Scientist: The target is a polyketide cyclase from Seonamhaeicola sp. S2-3, with this sequence: MLPNERKAERTAIFSTSPESIFNLITDNRNWKWRSNLKEVQILESAGDNEIFKEIQKKGQAITFKVKSKIPYSRYEIEIIEANGFTGYWTGTLEETDNGGTELTFTEYATIKNPFIKVLSYLFFDLGSTIDQYLGDIAKAIGEEYNKHASDQQK

The starting design is a 68-residue minibinder: DDDDDEEFEEDMALMRFIFNQKLDEMKRKGYSPDDIRAFVVAFSSPVSIYTVLFFFFRFLRSRRRRRR

Predicted complex (target, then binder):
Amino acid sequence: MLPNERKAERTAIFSTSPESIFNLITDNRNWKWRSNLKEVQILESAGDNEIFKEIQKKGQAITFKVKSKIPYSRYEIEIIEANGFTGYWTGTLEETDNGGTELTFTEYATIKNPFIKVLSYLFFDLGSTIDQYLGDIAKAIGEEYNKHASDQQK
Amino acid sequence: DDDDDEEFEEDMALMRFIFNQKLDEMKRKGYSPDDIRAFVVAFSSPVSIYTVLFFFFRFLRSRRRRRR
């Protein structure tokens, strides 16, 4: 019996300020620091409705809608179109004692086909997608990503 | 139904994505070329492909019930 929703969470600590990291990760026009992306298309940016499409080098195209964008502490995006799954990402940023950032990202994914859901539990590491993202952030800010696993996958 | 064809294409795309990530992970973790080759052969075998497609098509047929 497998849960309908998969969850993965990672926390990274950086010396760079929350403002700088927040501005980096929420600027969808500046996407080339992302190692897995081929293209980002801005589909809507007017008013409260921000929608963008990430086209991955490895073939997935995922359309996101921004659900929360609270400077410099919270960023949430919902997956509104993807091949075979739905989900969302929740990011929080907390300032550390030295002016850096404790960045936590949580990814939730629901796979539509139950057979493929079983395959995903066997072969797909959901947490590694967050690790890649945090590693890309680290490279963009000139730091290293140190894995402090409070892994809550179950 | 047109939804069945699109769902099939989406599911095939997702399966390829899952396979590719696992393959990349095995390479990063330093699995031997023989172990990597065995995984590729096992996942690409006609039996594995038939098993995946058989359950997938059976699932699609059960979803065509008029439960809407």
């Amino acid at each position: 019996m497998l849960p309908n929703e998969r969850k993965a969470e990672r926390t990274a600590i950086f010396s760079t300020s929350p403002e700088s990291i927040f501005n980096l990760i929420t600027d969808n026009r500046n996407w080339k620091w992302r190692s897995n992306l081929k293209e980002v298309q801005i589909l809507e940016s007017a008013g409260d409705n921000e929608i963008f499409k990430e086209i991955q080098k490895k073939g997935q195209a995922i359309t996101f809608k921004v659900k929360s964008k609270i400077p410099y502490s919270r960023y949430e995006i919902e997956i509104i179109e993807a091949n075979g799954f739905t989900g969302y990402w929740t990011g929080t940023l907390e300032e550390t004692d030295n002016g850096g950032t404790e960045l936590t990202f949580t990814e939730y994914a629901t796979i539509k086909n139950p057979f493929i859901k079983v395959l995903s539990y066997l072969f797909f590491d959901l947490g590694s997608t967050i690790d890649q993202y945090l590693g890309d952030i680290a490279k963009a800010i000139g730091e290293e990503y140190n894995k402090h696993a409070s892994d809550q996958q179950k | 139904d047109d939804d069945d064809d699109e769902e099939f294409e989406e599911d095939m795309a997702l399966m390829r994505f899952i396979f590719n990530q696992k393959l990349d992970e095995m390479k990063r973790k330093g699995y031997s070329p023989d172990d990597i080759r065995a995984f590729v052969v096992a996942f690409s075998s006609p039996v594995s492909i038939y098993t995946v497609l058989f359950f997938f098509f059976r699932f699609l047929r059960s979803r065509r019930r008029r439960r809407r």

How does it sit on the target?

Colleague: Every structure and binding outcome here is computed, and none is measured. The binder's first helix lays Leu14, Met15, Phe17 and Ile18 across a hydrophobic patch that includes target Phe85, Ile116, Leu119, Phe123 and Phe124, with polar contacts around the rim. Its second helix reaches target Phe123 through Phe39 and Phe43.

Scientist: The first candidate has Ile18Met and Phe55Trp. Ile18 rests against target Ser120, Phe123 and Phe124, while binder Phe55, on the second helix, has no lasting contact. Tighter or looser binding?

Colleague: Looser, by prediction. No reliable pose emerges, so the new contacts are unknown. Flexible methionine may fill the patch less well than branched isoleucine, but the tryptophan could also contribute.

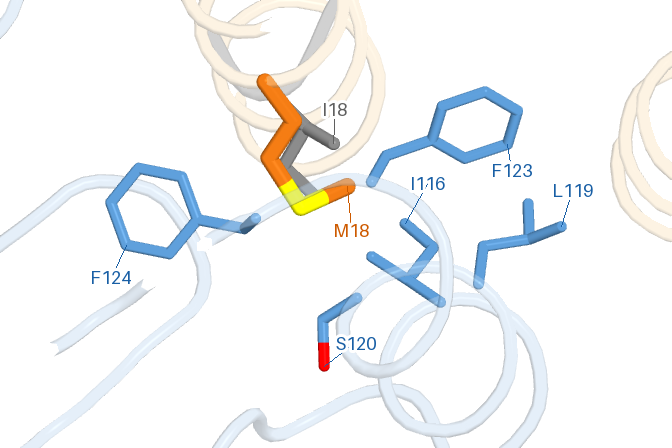
Ile18Met near target Ser120, Phe123 and Phe124, with the old side chain gray, the new one orange and target residues blue. Each close-up shows one of several predicted models, with close polar atoms joined by dashes; the text goes by what most predictions agree on, which may be fewer bonds.

Scientist: Take Phe17Trp with Ile18Phe. Phe17 touches target Gln56, Gln60 and Phe124, sharing that last ring with Ile18. Is this a stronger binder than the starting design?

Colleague: No, it is predicted to be weaker, and its placement is uncertain. Enlarging two neighboring side chains may crowd the interface.

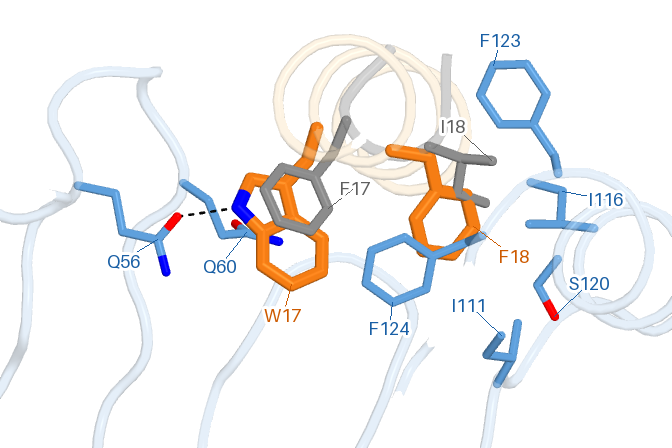
Phe17Trp and Ile18Phe beside target Gln56, Gln60, Phe123 and Phe124.

Scientist: Leu14 nestles among target Gly84, Phe85, Ile111 and Ile116, a helical turn from Ile18. What happens to binding with Leu14Asn and Ile18Val?

Colleague: Predicted binding decreases sharply, with no dependable pose. Asparagine brings a polar amide to a greasy site and valine shortens its neighbor, so both could cost hydrophobic packing.

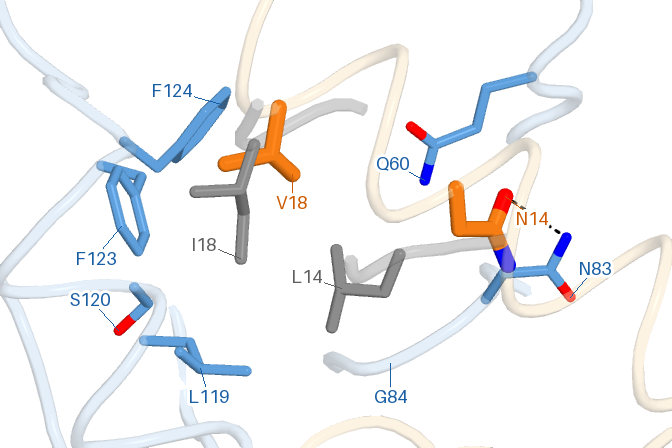
Leu14Asn and Ile18Val with target Gly84, Ser120, Phe123 and Phe124.

Scientist: Leu14Ser changes that same leucine, and comes with Phe59Tyr, at a second-helix position that doesn't engage the target. Would the pair count as affinity-maturing?

Colleague: No, it badly erodes predicted affinity, and the binder can't be placed reliably. I suspect serine is too small and polar to replace leucine, though its effect isn't isolated.

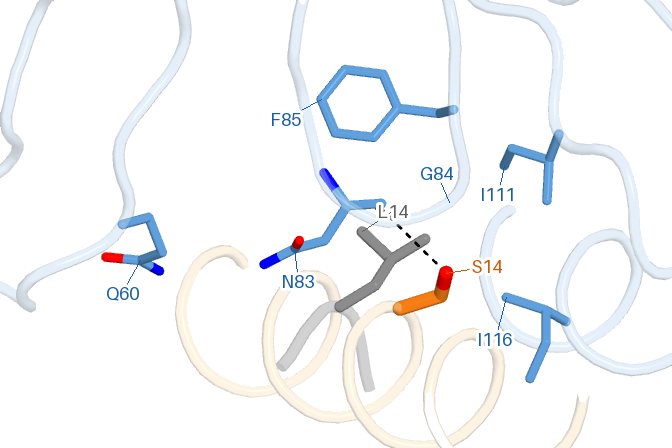
Leu14Ser among target Gly84, Phe85, Ile111 and Ile116.

Scientist: Phe17Met replaces the ring against target Gln56, Gln60 and Phe124, and Phe59Arg changes that noncontacting binder position. My claim is that this candidate and the start bind about equally. True or false?

Colleague: False; it is predicted to bind better, and becomes the best design so far. Met17 keeps target Gln60 and Phe124 and trades Gln56 for Phe85. A flexible hydrophobic chain may fit here better than a ring. Arg59 makes no steady contact, but the two substitutions share the credit.

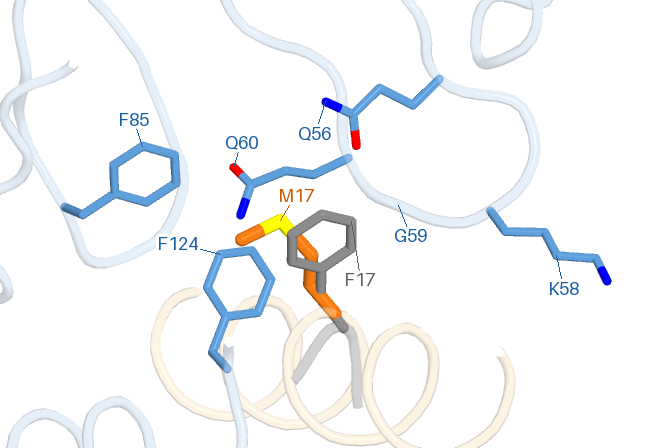
Phe17Met with target Gln56, Gln60, Phe85 and Phe124.

Scientist: In that design, first-helix Asp24 only grazes target Lys58. True or false: Asp24Ser binds less tightly than the best design so far?

Colleague: False; modelled binding is roughly equal, so Asp24 stays. Serine has no stable partner, while binder Leu53 picks up target Leu119. The glancing charge contact probably adds little.

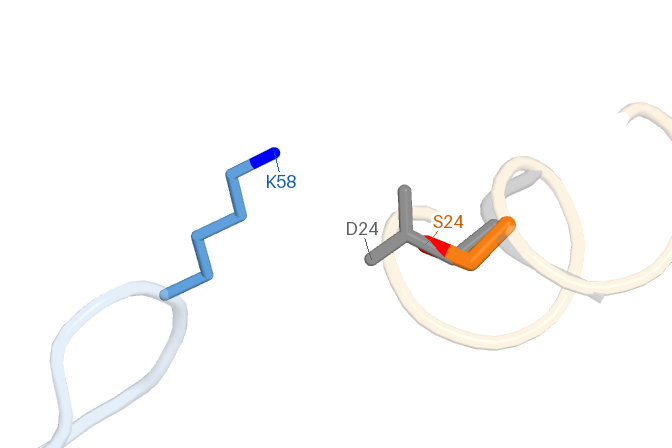
Asp24Ser near target Lys58.

Scientist: On the first helix, Glu10 touches target Asn83 and forms a salt bridge with target Lys112, while Lys22 leans on target Phe123. Tighter or looser after Glu10Leu and Lys22Met?

Colleague: Much looser in the prediction, without a trustworthy pose. Both exchange charged rim residues for hydrophobic ones, which may suit partly exposed sites poorly. I can't separate their effects.

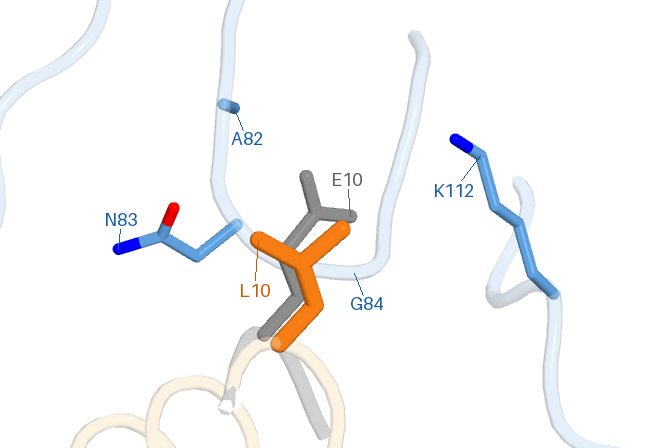
Glu10Leu beside target Asn83 and Lys112.

Scientist: Met15 contacts target Ile116 and Leu119, and Met17 contacts target Gln60, Phe85 and Phe124. Is Met15Leu with Met17Lys stronger than the best design so far?

Colleague: No, it is predicted to be far weaker, and its position is unresolved. Burying lysine's charge beside two aromatic rings is a plausible cost, though leucine's branching might also fit poorly.

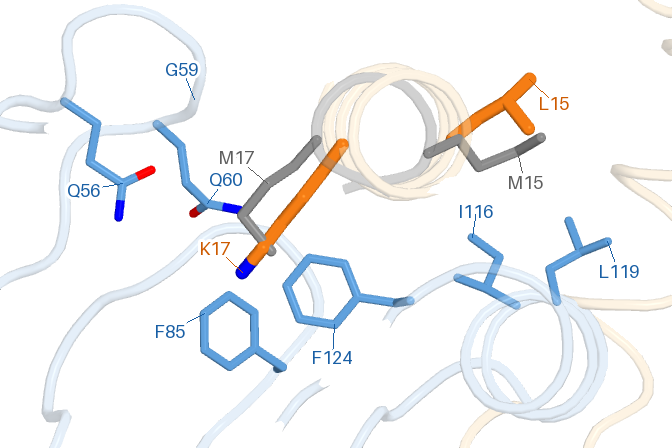
Met17Lys and Met15Leu, laid onto the earlier design's pose, near target Phe85, Ile116, Leu119 and Phe124.

Scientist: First-helix Gln21 lies against target Phe124 and hydrogen-bonds to target Ser128 and the backbone of Asp125. What happens to binding with Gln21His?

Colleague: Predicted binding increases, and the substitution is carried forward. Histidine preserves those interactions and adds packing against target Asp125, while binder Phe43 regains contact with target Phe123. Its compact ring probably offers a snugger surface while still supplying hydrogen bonds.

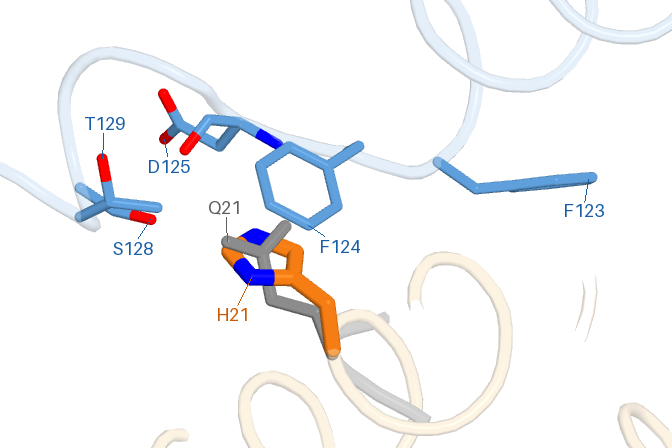
Gln21His with target Phe124, Asp125 and Ser128.

Scientist: Would Leu14Pro alone mature affinity? The leucine still sits among target Gly84, Phe85, Ile111 and Ile116.

Colleague: No, computed affinity falls steeply. Proline keeps target Gly84 and Ile116 but loses Phe85 and Ile111, and a new hydrogen bond from binder Glu10 to the target Gly84 backbone doesn't compensate. Proline can distort a helix, but lost hydrophobic packing would also explain the asparagine and serine candidates.

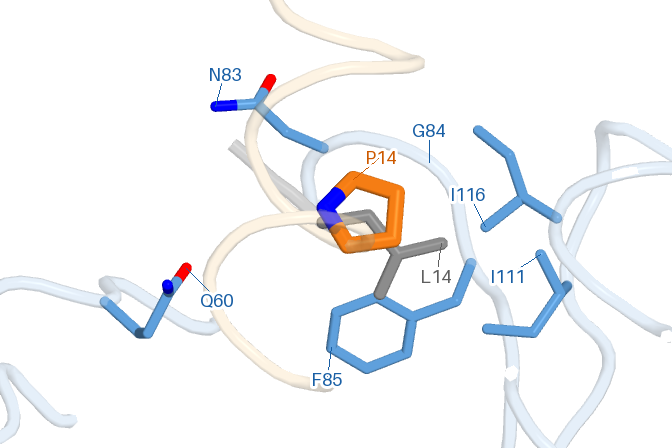
Leu14Pro among target Gly84, Phe85, Ile111 and Ile116.

Scientist: Further along that helix, Asn20 touches target Lys58, and Lys29 has no regular partner. I claim Asn20Leu with Lys29Asn binds about as well as the best design so far. True or false?

Colleague: True, they are predicted to bind about equally, and neither substitution is kept. Leu20 also touches target Lys58 and Asn29 remains free, so the contacts hardly change.

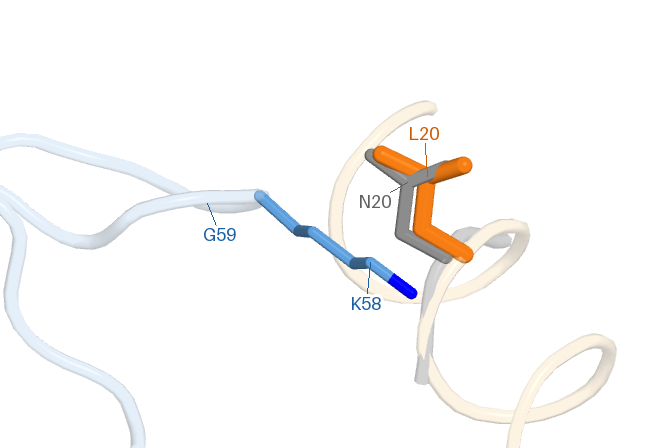
Asn20Leu beside target Lys58 and Gly59.

Scientist: Glu10 now touches just target Asn83. Its neighbor Asp11 rests on target Asn113 and Ile116, hydrogen-bonding to the asparagine. True or false: Glu10Gln with Asp11Gln binds less tightly?

Colleague: False; expected binding is roughly equal, so the pair isn't adopted. Gln10 retains target Asn83, and Gln11 retains only target Ile116. The lost hydrogen bond appears dispensable, perhaps because water can replace it at the rim.

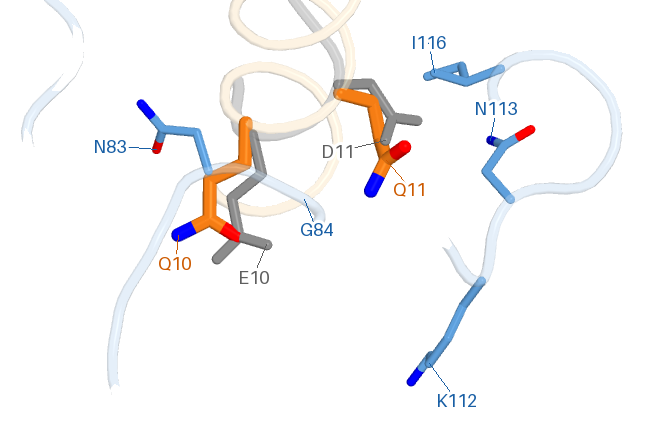
Asp11Gln and Glu10Gln with target Asn83, Asn113 and Ile116.

Scientist: Asp11Tyr changes that same aspartate, and Ile18Asp replaces a residue now touching target Leu119, Ser120, Phe123 and Phe124. Tighter or looser together?

Colleague: Far looser, as modelled, with no convincing pose. A carboxylate in the middle of the hydrophobic patch is the likelier cause, since it must shed water, but the bulky tyrosine may matter too.

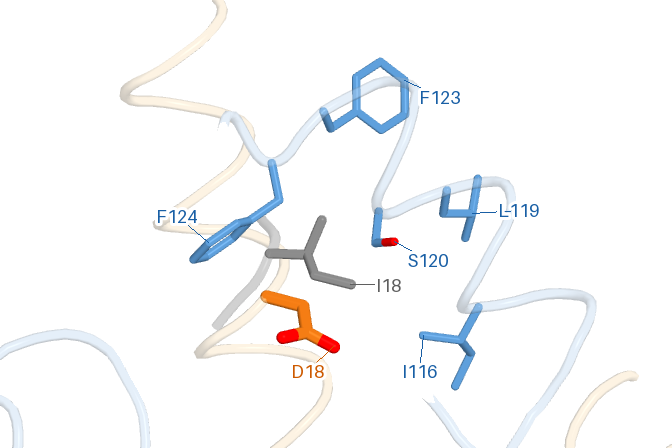
Ile18Asp, laid onto the earlier design's pose, near target Leu119, Phe123 and Phe124.

Scientist: Binder Lys27, on the first helix, is near the like charge of target Lys58. Pro46, on the second, makes no persistent contact. Is Lys27Asn with Pro46Leu stronger than the best design so far?

Colleague: Yes, it is predicted to be far stronger, and both are carried forward. Leu46 settles against target Phe115, Leu119 and Phe123, and binder Tyr50 also gains target Phe115. Asn27 has no steady contact, and binder Asp11 lets go of target Asn113. Leucine probably extends the hydrophobic interface and may steady the helix, while asparagine may relieve repulsion. Neither is tested alone.

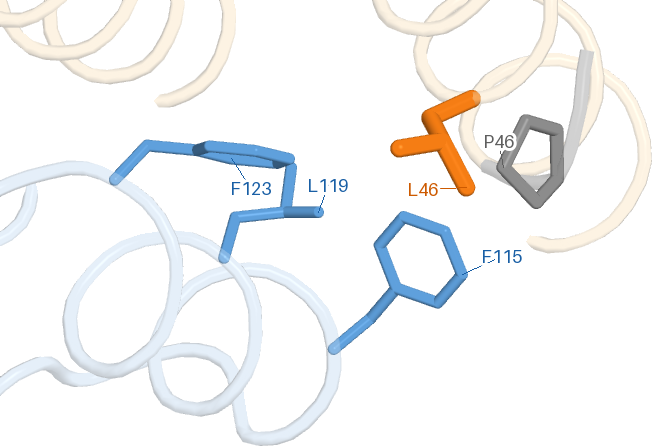
Pro46Leu with target Phe115, Leu119 and Phe123, the old binder laid onto the new pose.

Scientist: Nearby, binder Ser44 has no consistent contact with the target. What happens to binding with Ser44Ala?

Colleague: Predicted binding stays put, and serine remains. Alanine doesn't engage the target either, which probably explains it.

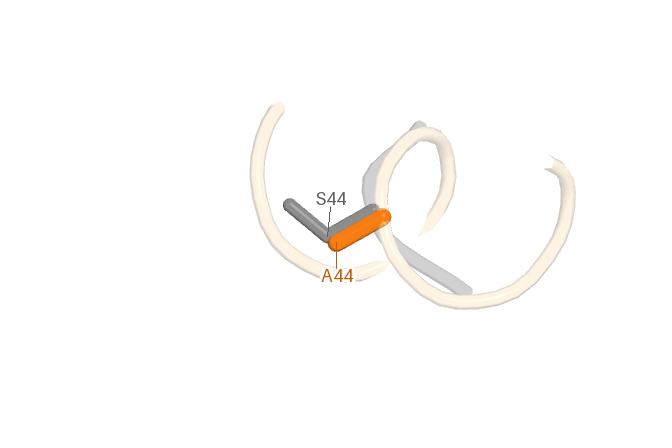
Ser44Ala, with no target residue close enough to be drawn.

Scientist: Binder Glu6, early in the first helix, is off the interface. In this design Glu10 touches target Asn83 and again pairs with target Lys112. Would Glu6Arg with Glu10Gln be affinity-maturing?

Colleague: No, computed affinity stays flat, and both glutamates stay. Arg6 finds no partner, while Gln10 keeps target Asn83 without the salt bridge, suggesting that bridge is worth little.

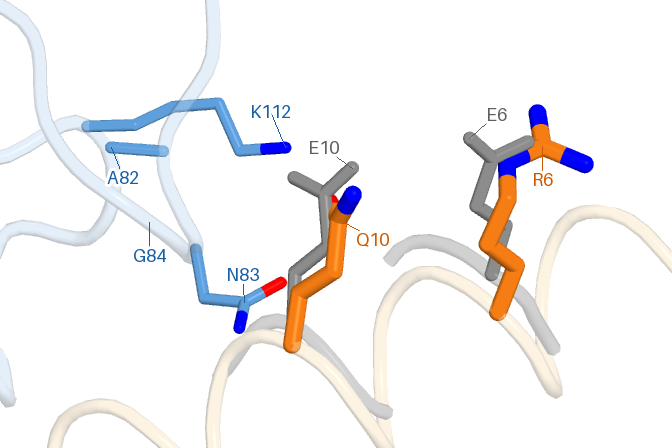
Glu10Gln and Glu6Arg, shown with target Asn83 and Lys112.

Scientist: His21 contacts target Phe124, Asp125 and Ser128, and second-helix Phe39 rests on target Phe123. I claim His21Trp with Phe39Leu binds about as well as the best design so far. True or false?

Colleague: False; it is predicted to bind worse. Trp21 keeps target Phe124 and the Ser128 hydrogen bond and reaches Thr129 and Gln132, but loses the bond to the Asp125 backbone. Leu39 still touches target Phe123. Elsewhere, Met17 loses target Phe124 and Leu46 loses target Phe115. The larger ring may nudge the binder out of place, though the smaller Leu39 could contribute.

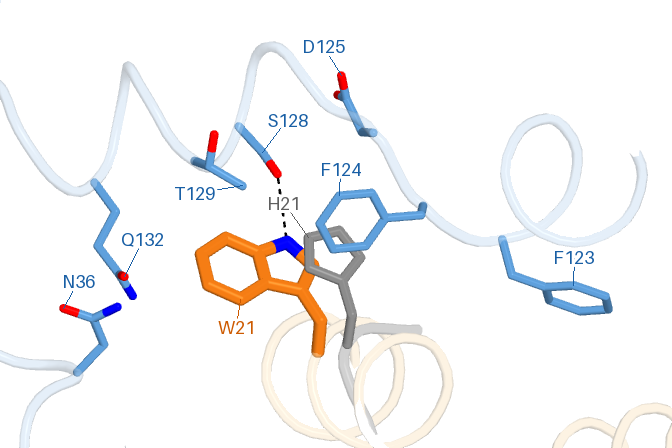
His21Trp with target Phe124, Asp125, Ser128, Thr129 and Gln132.

Scientist: Consider Glu10Gln alone, replacing the glutamate that meets target Asn83 and Lys112. True or false: it binds less tightly than the best design so far?

Colleague: False; predicted binding is roughly equal, so it isn't kept. Glutamine holds target Asn83 and drops the salt bridge, which is more direct evidence that this charge is optional.

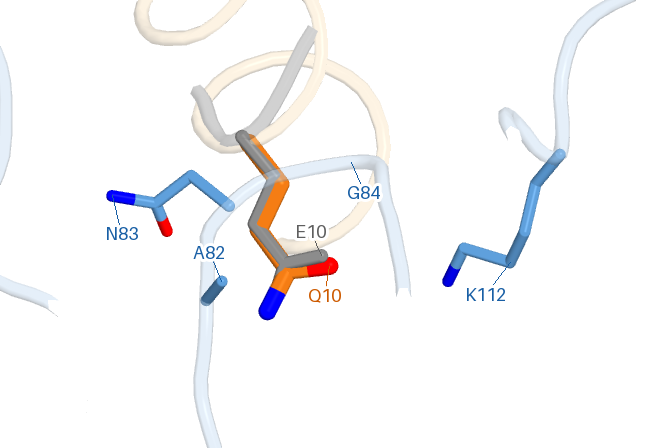
Glu10Gln beside target Asn83 and Lys112.

Scientist: Which design is best overall?

Colleague: The one carrying Phe17Met, Gln21His, Lys27Asn, Pro46Leu and Phe59Arg. It is predicted to bind far better than the start, with a confidently modelled interface. Its sequence is: DDDDDEEFEEDMALMRMIFNHKLDEMNRKGYSPDDIRAFVVAFSSLVSIYTVLFFFFRRLRSRRRRRR

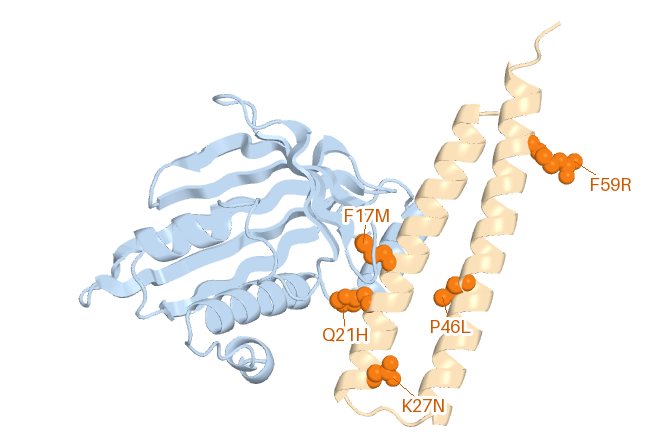
The whole final complex, with the target pale blue, the binder pale orange and side chains that differ from the start as orange spheres.

Scientist: So what does this target want from a binder?

Colleague: The predictions favor hydrophobic coverage from both helices. On the first, that means leucine at 14 against target Phe85, Ile111 and Ile116, isoleucine at 18 against target Phe123 and Phe124, and methionines at 15 and 17 alongside. At 21 they favor histidine, which both packs and hydrogen-bonds around target Asp125 and Ser128.

On the second helix, they favor leucine at 46, joining Phe39, Phe43, Ile49, Tyr50 and Leu53 over target Phe115, Leu119 and Phe123. That gain comes together with a neutral residue at binder position 27, near target Lys58.

The rim charges at 10, 11 and 24 can give way to neutral polar residues with little predicted effect. The predictions disfavor proline at 14 and, on the less certain evidence of paired substitutions, small polar residues there, charge or larger rings at 17 and 18, methionine at 18, tryptophan at 21, and hydrophobic replacements at 10 and 22 together.